Variants of a minibinder against mitochondrial glutaredoxin-2

The target is eukaryotic mitochondrial glutaredoxin-2: MGRAEAEIFVKEQIDSNFIVVFSKTYCPYCTMAKKALDDVNATYTVLELENRDDCQDIQDVLMDMTGARTVPRVFINRKFIGGGTDLKMLQENGELKELVKS

The starting binder has the sequence: SLLEVFEDWMRKNGVSEESIRKAAQNMAEKAKGESPKAAAHIRIKLFMQFLFNNGFSDAELGEFDDVIDRAQ

Modelled complex:
Amino acid sequence: MGRAEAEIFVKEQIDSNFIVVFSKTYCPYCTMAKKALDDVNATYTVLELENRDDCQDIQDVLMDMTGARTVPRVFINRKFIGGGTDLKMLQENGELKELVKS
Amino acid sequence: SLLEVFEDWMRKNGVSEESIRKAAQNMAEKAKGESPKAAAHIRIKLFMQFLFNNGFSDAELGEFDDVIDRAQ
């Protein structure tokens, strides 16, 4: 699977899921983002990248789209919202629950 | 080895030898008796948590994540 296929896949995930978290199971900042979403009772889709054959290509696509290839990369309503620290701050200031309203 | 990658990265980022030794010991204890794949996952998870607990940013953990990917 190549870079172009990864781009299509990433955009399809963002388009098809109201909330999507690009994640790795071992990353504590991913846990931080998930906790913030849990605390506002959101339903979200998680893509765990670390065992995927296309992991590197997906992270490269995310770099081009968001300015970083780090995880987590969180999208809500097709908009890039941020990483783990960003979601924690949004949850703490009350903004995250407004963002997750459909 | 994955452990050598962990230790080298920690030294480059100013972690004391004592803290490195304690982290390596904890990883060995927690991975004991596991399959090679499960042990590697446990070690990576514990090391990432160690970095997080010691104030490393998501960007710094991302740099280390890239190093892990290249070592595999």

All structures and outcomes here come from computation, and none rests on a measured affinity.

Is predicted binding weaker or stronger with binder phenylalanine 56 changed to aspartate? In the starting design, the first parent, Phe56 sits in a loop and hydrogen bonds through its backbone to target Tyr29. Much weaker, and the parent stays. The variant cannot be placed reliably on the target, so its contacts are unknown. Aspartate has the same backbone atoms to offer, which suggests that the side chain matters too, perhaps in shaping the loop.

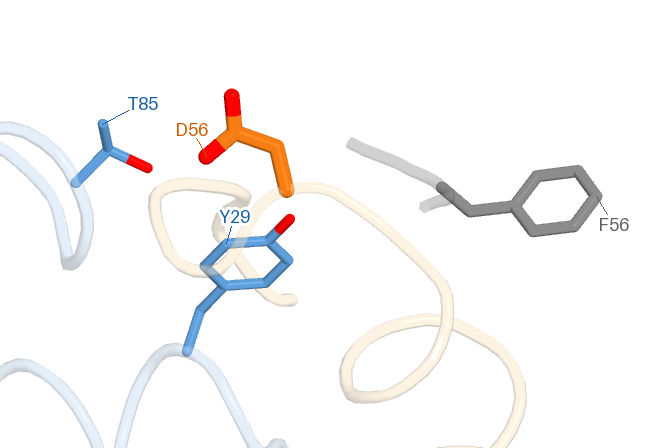
Phenylalanine 56 to aspartate, overlaid on the parent's pose, with the old side chain gray, the new one orange, and target Tyr29 and Thr85 blue. Each close-up shows one of several predicted models, with close polar atoms joined by dashes; the text follows the consensus of the predictions, so the two can differ.

Which way does predicted binding move with aspartate 58 to glutamate? Asp58, in the binder's fourth helix, rests against target Tyr29. Upward: it improves, and this variant becomes the parent. Glu58 still touches Tyr29 and adds a backbone hydrogen bond to it. It also meets target Gly83 and hydrogen bonds to the backbone of Gly84 and Thr85 and to the Thr85 side chain. The extra methylene probably lets the carboxylate reach donors that aspartate falls short of.

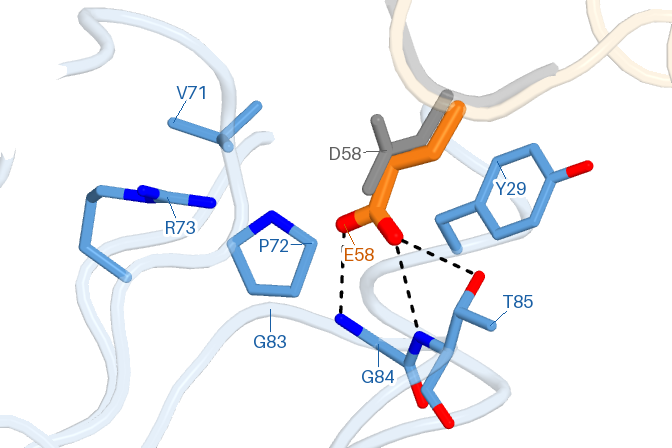
Aspartate 58 to glutamate, with target residues including Tyr29, Gly83, Gly84 and Thr85.

Suppose phenylalanine 6, in the binder's first helix and without a lasting target contact, changes to methionine. Would that be an upgrade? Yes, a predicted upgrade, and Met6 is carried forward. It makes no lasting contact either, so the interface does not explain the gain.

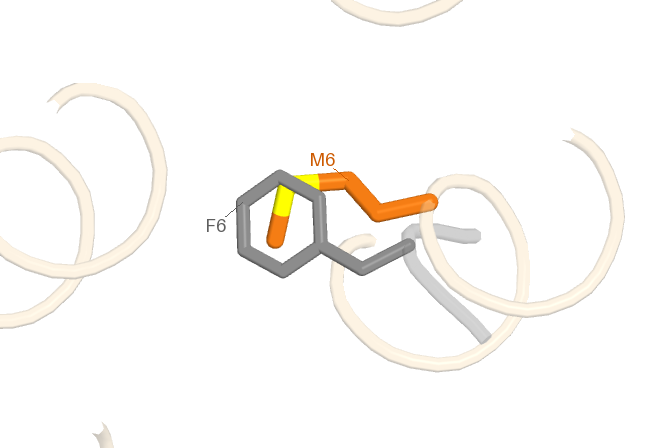
Phenylalanine 6 to methionine, with no target residue near enough to draw.

Weaker or stronger: the binder with methionine 48 to phenylalanine? Met48 lies in the third helix, against target Tyr26 and Pro28. Neither, by the prediction, so the parent keeps methionine. Phe48 touches the same residues. A flexible chain and an aromatic ring seem about equally able to cover this nonpolar patch.

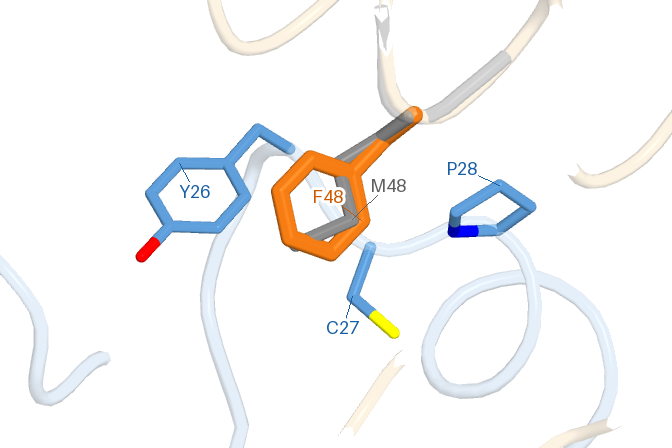
Methionine 48 to phenylalanine, beside target Tyr26, Cys27 and Pro28.

In which direction, if any, does phenylalanine 52 to isoleucine shift predicted binding? From the binder's third helix, Phe52 contacts target Pro28, Tyr29 and Met32. Steeply downward, and the mutation is dropped. Ile52 retains Pro28 and Tyr29 but no longer reaches Met32. Elsewhere, binder Leu61 loses its packing with target Pro28, as does binder Asp65 with target Tyr26, while binder Asp66 settles against target Arg69. The shorter, branched side chain probably fills the site poorly and changes how the neighboring helix sits.

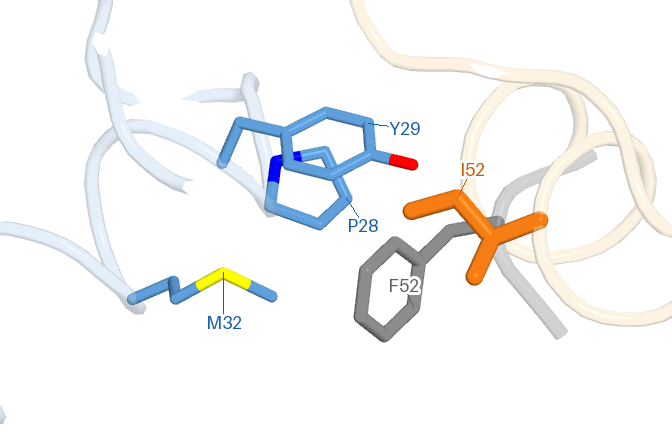
Phenylalanine 52 to isoleucine, beside target Pro28, Tyr29 and Met32.

Would phenylalanine 56 to isoleucine be an upgrade? This is the binder loop residue whose backbone bonds to target Tyr29. No, a large predicted downgrade, and Phe56 stays. The backbone hydrogen bond survives, but binder Met48 loses touch with target Pro28, and binder Asp66 gains packing with target Arg69. Hydrophobicity alone is apparently not enough here. Isoleucine branches right next to the backbone, which may make the loop's shape harder to adopt.

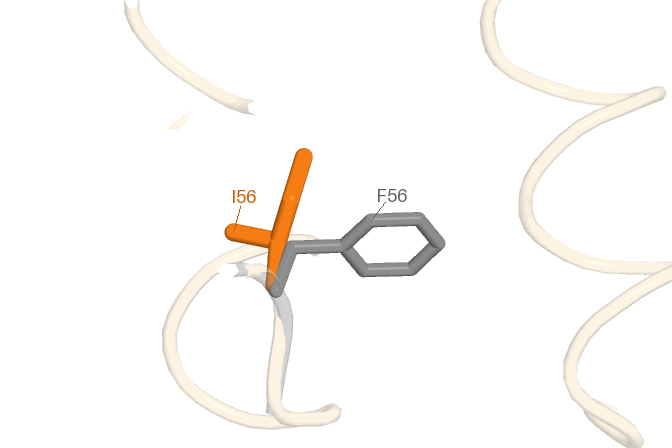
Phenylalanine 56 to isoleucine, with no target residue within drawing range.

Is the binder expected to hold more weakly or more strongly with aspartate 66 to glutamate? Asp66, in the fourth helix, forms a salt bridge with target Arg69. Neither, and the parent is unchanged. Glu66 preserves the bridge and also lies against the arginine. Because arginine is long and flexible, it can plausibly meet an acid of either length.

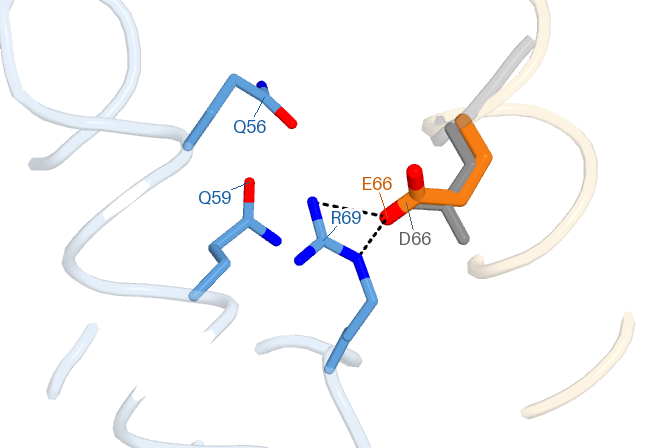
Aspartate 66 to glutamate, with target Gln56, Gln59 and Arg69.

For glutamate 58 to leucine, which way does predicted binding go? Binder Glu58 touches target Tyr29 and Gly83 and hydrogen bonds to Tyr29, Gly84 and Thr85. Sharply downward, so glutamate remains. Leu58 keeps the packing and backbone bond with Tyr29 and picks up target Thr70, but loses every contact with Gly83, Gly84 and Thr85. Leucine is similar to glutamate in size, yet its side chain cannot accept hydrogen bonds, and the new packing apparently does not make up for them.

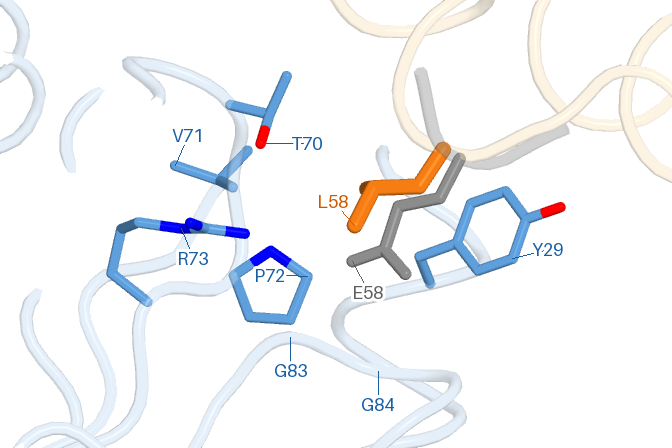
Glutamate 58 to leucine, with target residues including Tyr29, Thr70, Gly83 and Gly84.

Suppose the binder takes lysine 45 to glutamate, glutamate 58 to lysine and aspartate 66 to asparagine together. Is that an upgrade? Lys45, in the third helix, leans on target Tyr26, Glu58 engages target Tyr29 and Gly83 through Thr85, and Asp66 pairs with target Arg69. No, it is a severe predicted downgrade, and none of the mutations is kept. No dependable bound arrangement emerges. Reversing the charge at 58 and neutralizing 66 both remove carboxylates that the parent uses, but the loss cannot be assigned to any one of the three changes.

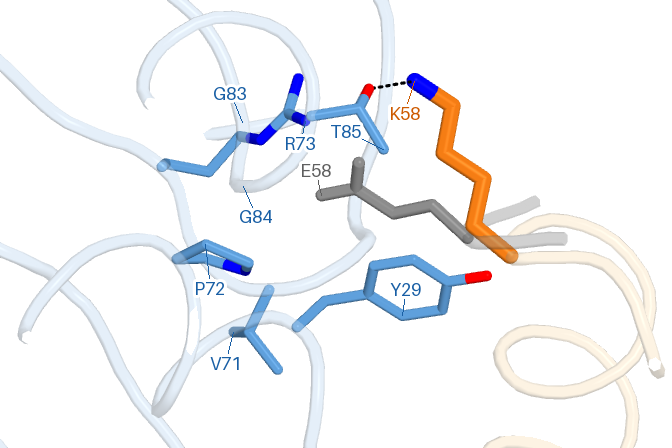
Glutamate 58 to lysine from the combined variant, with target residues including Tyr29, Arg73, Gly84 and Thr85.

Weaker or stronger: the binder with tryptophan 9 to phenylalanine, methionine 48 to phenylalanine and phenylalanine 64 to alanine? Met48 touches target Tyr26 and Pro28, while Trp9 in the first helix and Phe64 in the fourth have no persistent target contact. Stronger, as computed, and all three mutations enter the parent. Phe48 now touches only Tyr26, and neither Phe9 nor Ala64 steadily meets the target, so the contacts leave the improvement unexplained. Since Phe48 alone makes little difference, the gain may come from the other mutations or from the combination, perhaps through how the binder's helices fit together.

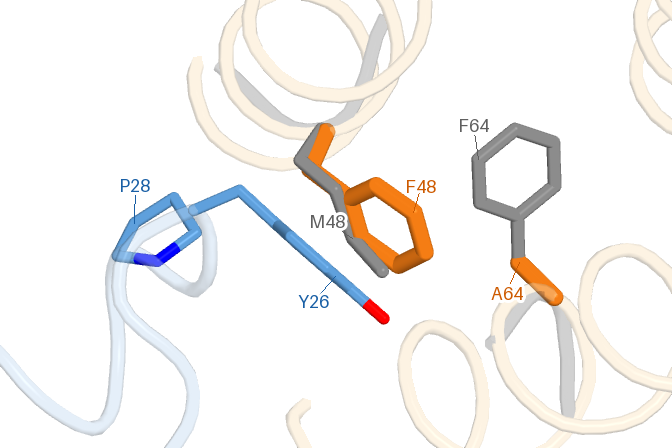
Methionine 48 to phenylalanine and phenylalanine 64 to alanine, with target Tyr26 and Pro28.

Does isoleucine 44 to valine move predicted binding up or down? Ile44, in the binder's third helix, sits against target Tyr26. There is no clear movement, and isoleucine stays. Val44 is a carbon smaller but still reaches the tyrosine, which suggests that a modest hydrophobic side chain is sufficient here.

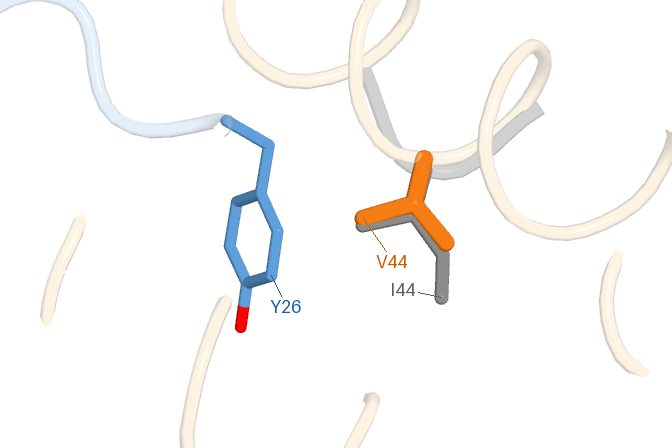
Isoleucine 44 to valine, next to target Tyr26.

Would swapping aspartate 69 to histidine be an upgrade? Near the end of the binder's fourth helix, Asp69 makes a salt bridge with target Lys24 and a hydrogen bond with target Gln56. No, the prediction is more of a wash, and the parent stands. His69 gives up both interactions and rests against Gln56 instead. The salt bridge may be worth little, as is common for charge pairs exposed to water, or the new packing may offset its loss.

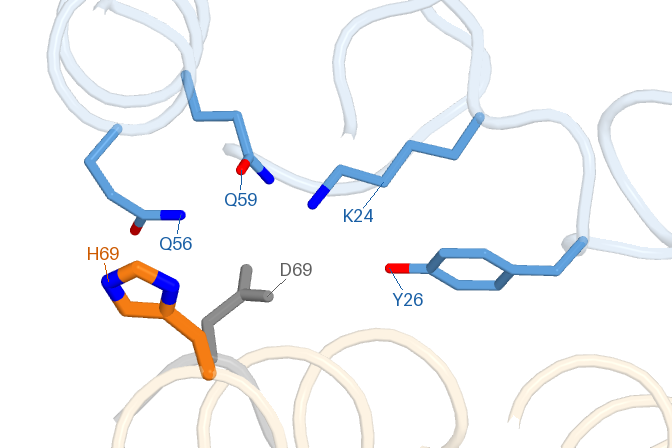
Aspartate 69 to histidine, with target Lys24, Tyr26, Gln56 and Gln59.

Is modelled binding weaker or stronger with glutamate 58 to alanine? In the parent, Glu58 spans from target Tyr29 to Gly83, Gly84 and Thr85. Weaker, and the mutation is left behind. Ala58 retains only the packing against Tyr29, and the missing hydrogen bonds are the likely cost. The drop is smaller than the one leucine causes in its own parent, perhaps because alanine simply vacates a polar site where leucine brings nonpolar bulk.

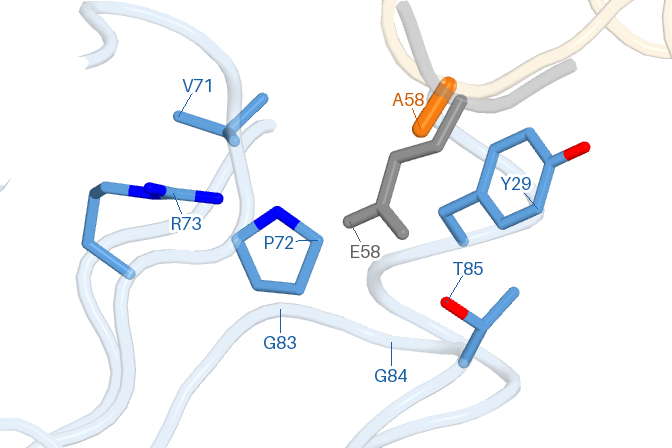
Glutamate 58 to alanine, with target residues including Tyr29, Gly83, Gly84 and Thr85.

What direction does predicted binding take with glutamine 49 to leucine, phenylalanine 52 to isoleucine and aspartate 65 to asparagine? In the binder's third helix, Gln49 only grazes target Pro28, while Phe52 covers Pro28, Tyr29 and Met32. In the fourth, Asp65 nestles against target Lys24 and Tyr26, with a salt bridge to the first and a hydrogen bond to the second. Far downward, and the parent is retained. The variant has no trustworthy position on the target. Ile52 is very costly alone and could account for this, so the effects of Leu49 and Asn65 remain unknown.

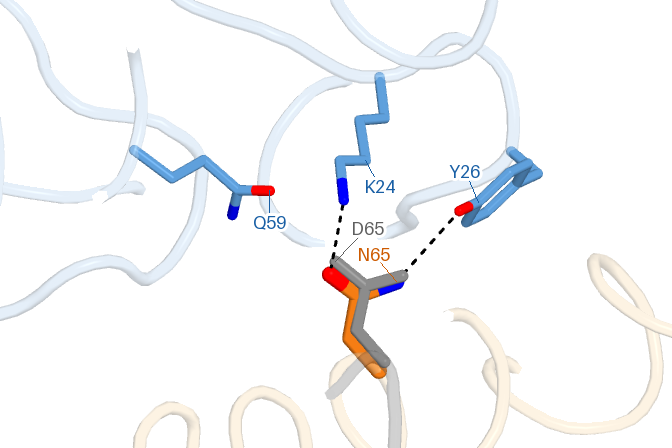
Aspartate 65 to asparagine from the combined variant, with target Lys24, Tyr26 and Gln59.

Suppose binder phenylalanine 56, with its backbone bond to target Tyr29, changes to methionine. Is that an upgrade? No, predicted binding is about level, and Phe56 is kept. Met56 makes the same bond, but so does the much poorer isoleucine, so that bond cannot be what separates them. Phenylalanine and methionine are both large, nonpolar and unbranched at the beta carbon. A loop that prefers those features would fit the results for aspartate and isoleucine as well.

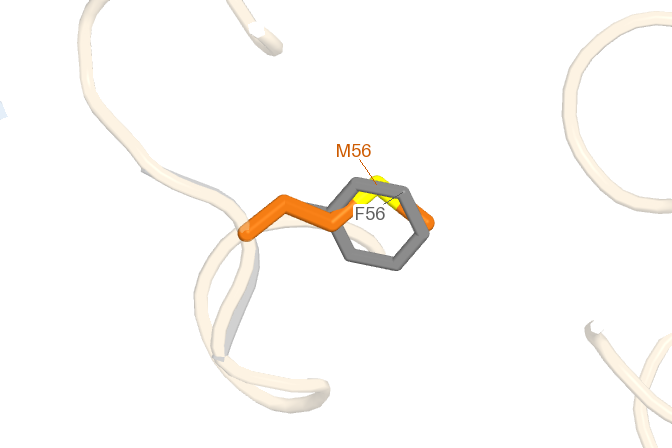
Phenylalanine 56 to methionine, with no target residue close enough to appear.

Weaker or stronger: the binder with glutamate 58 to isoleucine? This replaces the residue that hydrogen bonds to target Tyr29, Gly84 and Thr85 and touches Gly83. Much weaker in the prediction, so Glu58 stays. The bound structure is too uncertain to read contacts from. As with leucine, the likely problem is a bulky nonpolar group where the target offers hydrogen bond donors, and beta branching may also strain the helix.

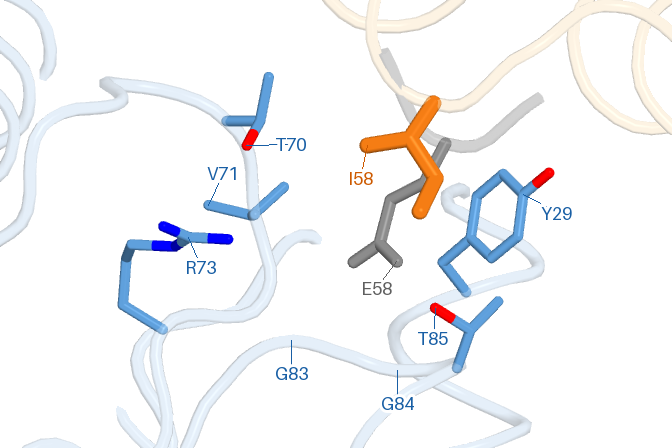
Glutamate 58 to isoleucine, with target residues including Tyr29, Thr70, Gly84 and Thr85.

Which way does aspartate 65 to histidine send predicted binding? Binder Asp65 lies against target Lys24 and Tyr26, pairing with the lysine's charge and hydrogen bonding to the tyrosine. Strongly downward, and the mutation is not kept. His65 still touches both residues but forms neither the salt bridge nor the hydrogen bond. The carboxylate therefore seems to be what counts here, in contrast to position 69, where the same substitution breaks a bridge to the same lysine at little cost.

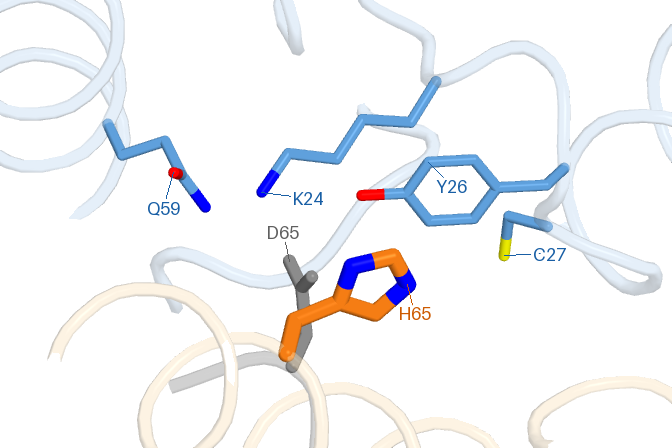
Aspartate 65 to histidine, with target Lys24, Tyr26, Cys27 and Gln59.

The best design overall is the last parent: SLLEVMEDFMRKNGVSEESIRKAAQNMAEKAKGESPKAAAHIRIKLFFQFLFNNGFSEAELGEADDVIDRAQ

It carries phenylalanine 6 to methionine, tryptophan 9 to phenylalanine, methionine 48 to phenylalanine, aspartate 58 to glutamate and phenylalanine 64 to alanine. Its predicted binding is far better than that of the start, and its interface is modelled with confidence.

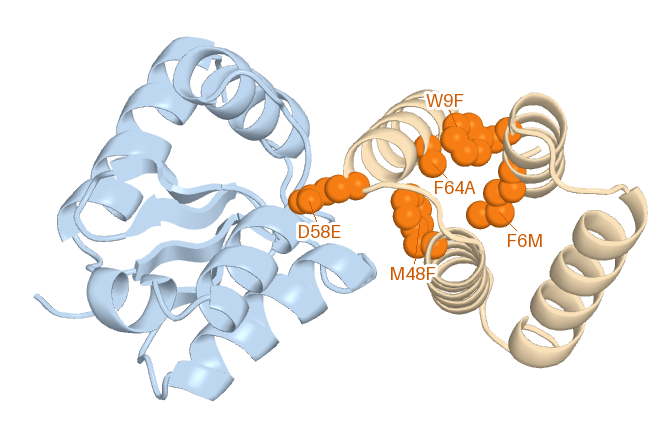
The whole final complex, with the target pale blue, the binder pale orange and the side chains that differ from the start as orange spheres.

Against this target, the predictions favor well-placed acids alongside a hydrophobic contact surface. Binder position 58 does best with glutamate, which reaches target Gly84 and Thr85. Aspartate and alanine fare worse there, and leucine and isoleucine far worse. Position 65 favors aspartate over histidine for engaging target Lys24 and Tyr26. Position 52 favors a phenylalanine ring spanning target Pro28, Tyr29 and Met32, and loop position 56 favors phenylalanine or methionine. Isoleucine is best avoided at both, as is aspartate at 56.

The predictions are more tolerant elsewhere on the binder, accepting isoleucine or valine at 44 and methionine or phenylalanine at 48 against target Tyr26, either acid at 66 opposite target Arg69, and aspartate or histidine at 69. Binder Lys45 and Leu61 also line the interface, but neither is varied alone. Positions away from the target deserve attention too, since methionine at 6 improves predicted binding without any lasting contact of its own.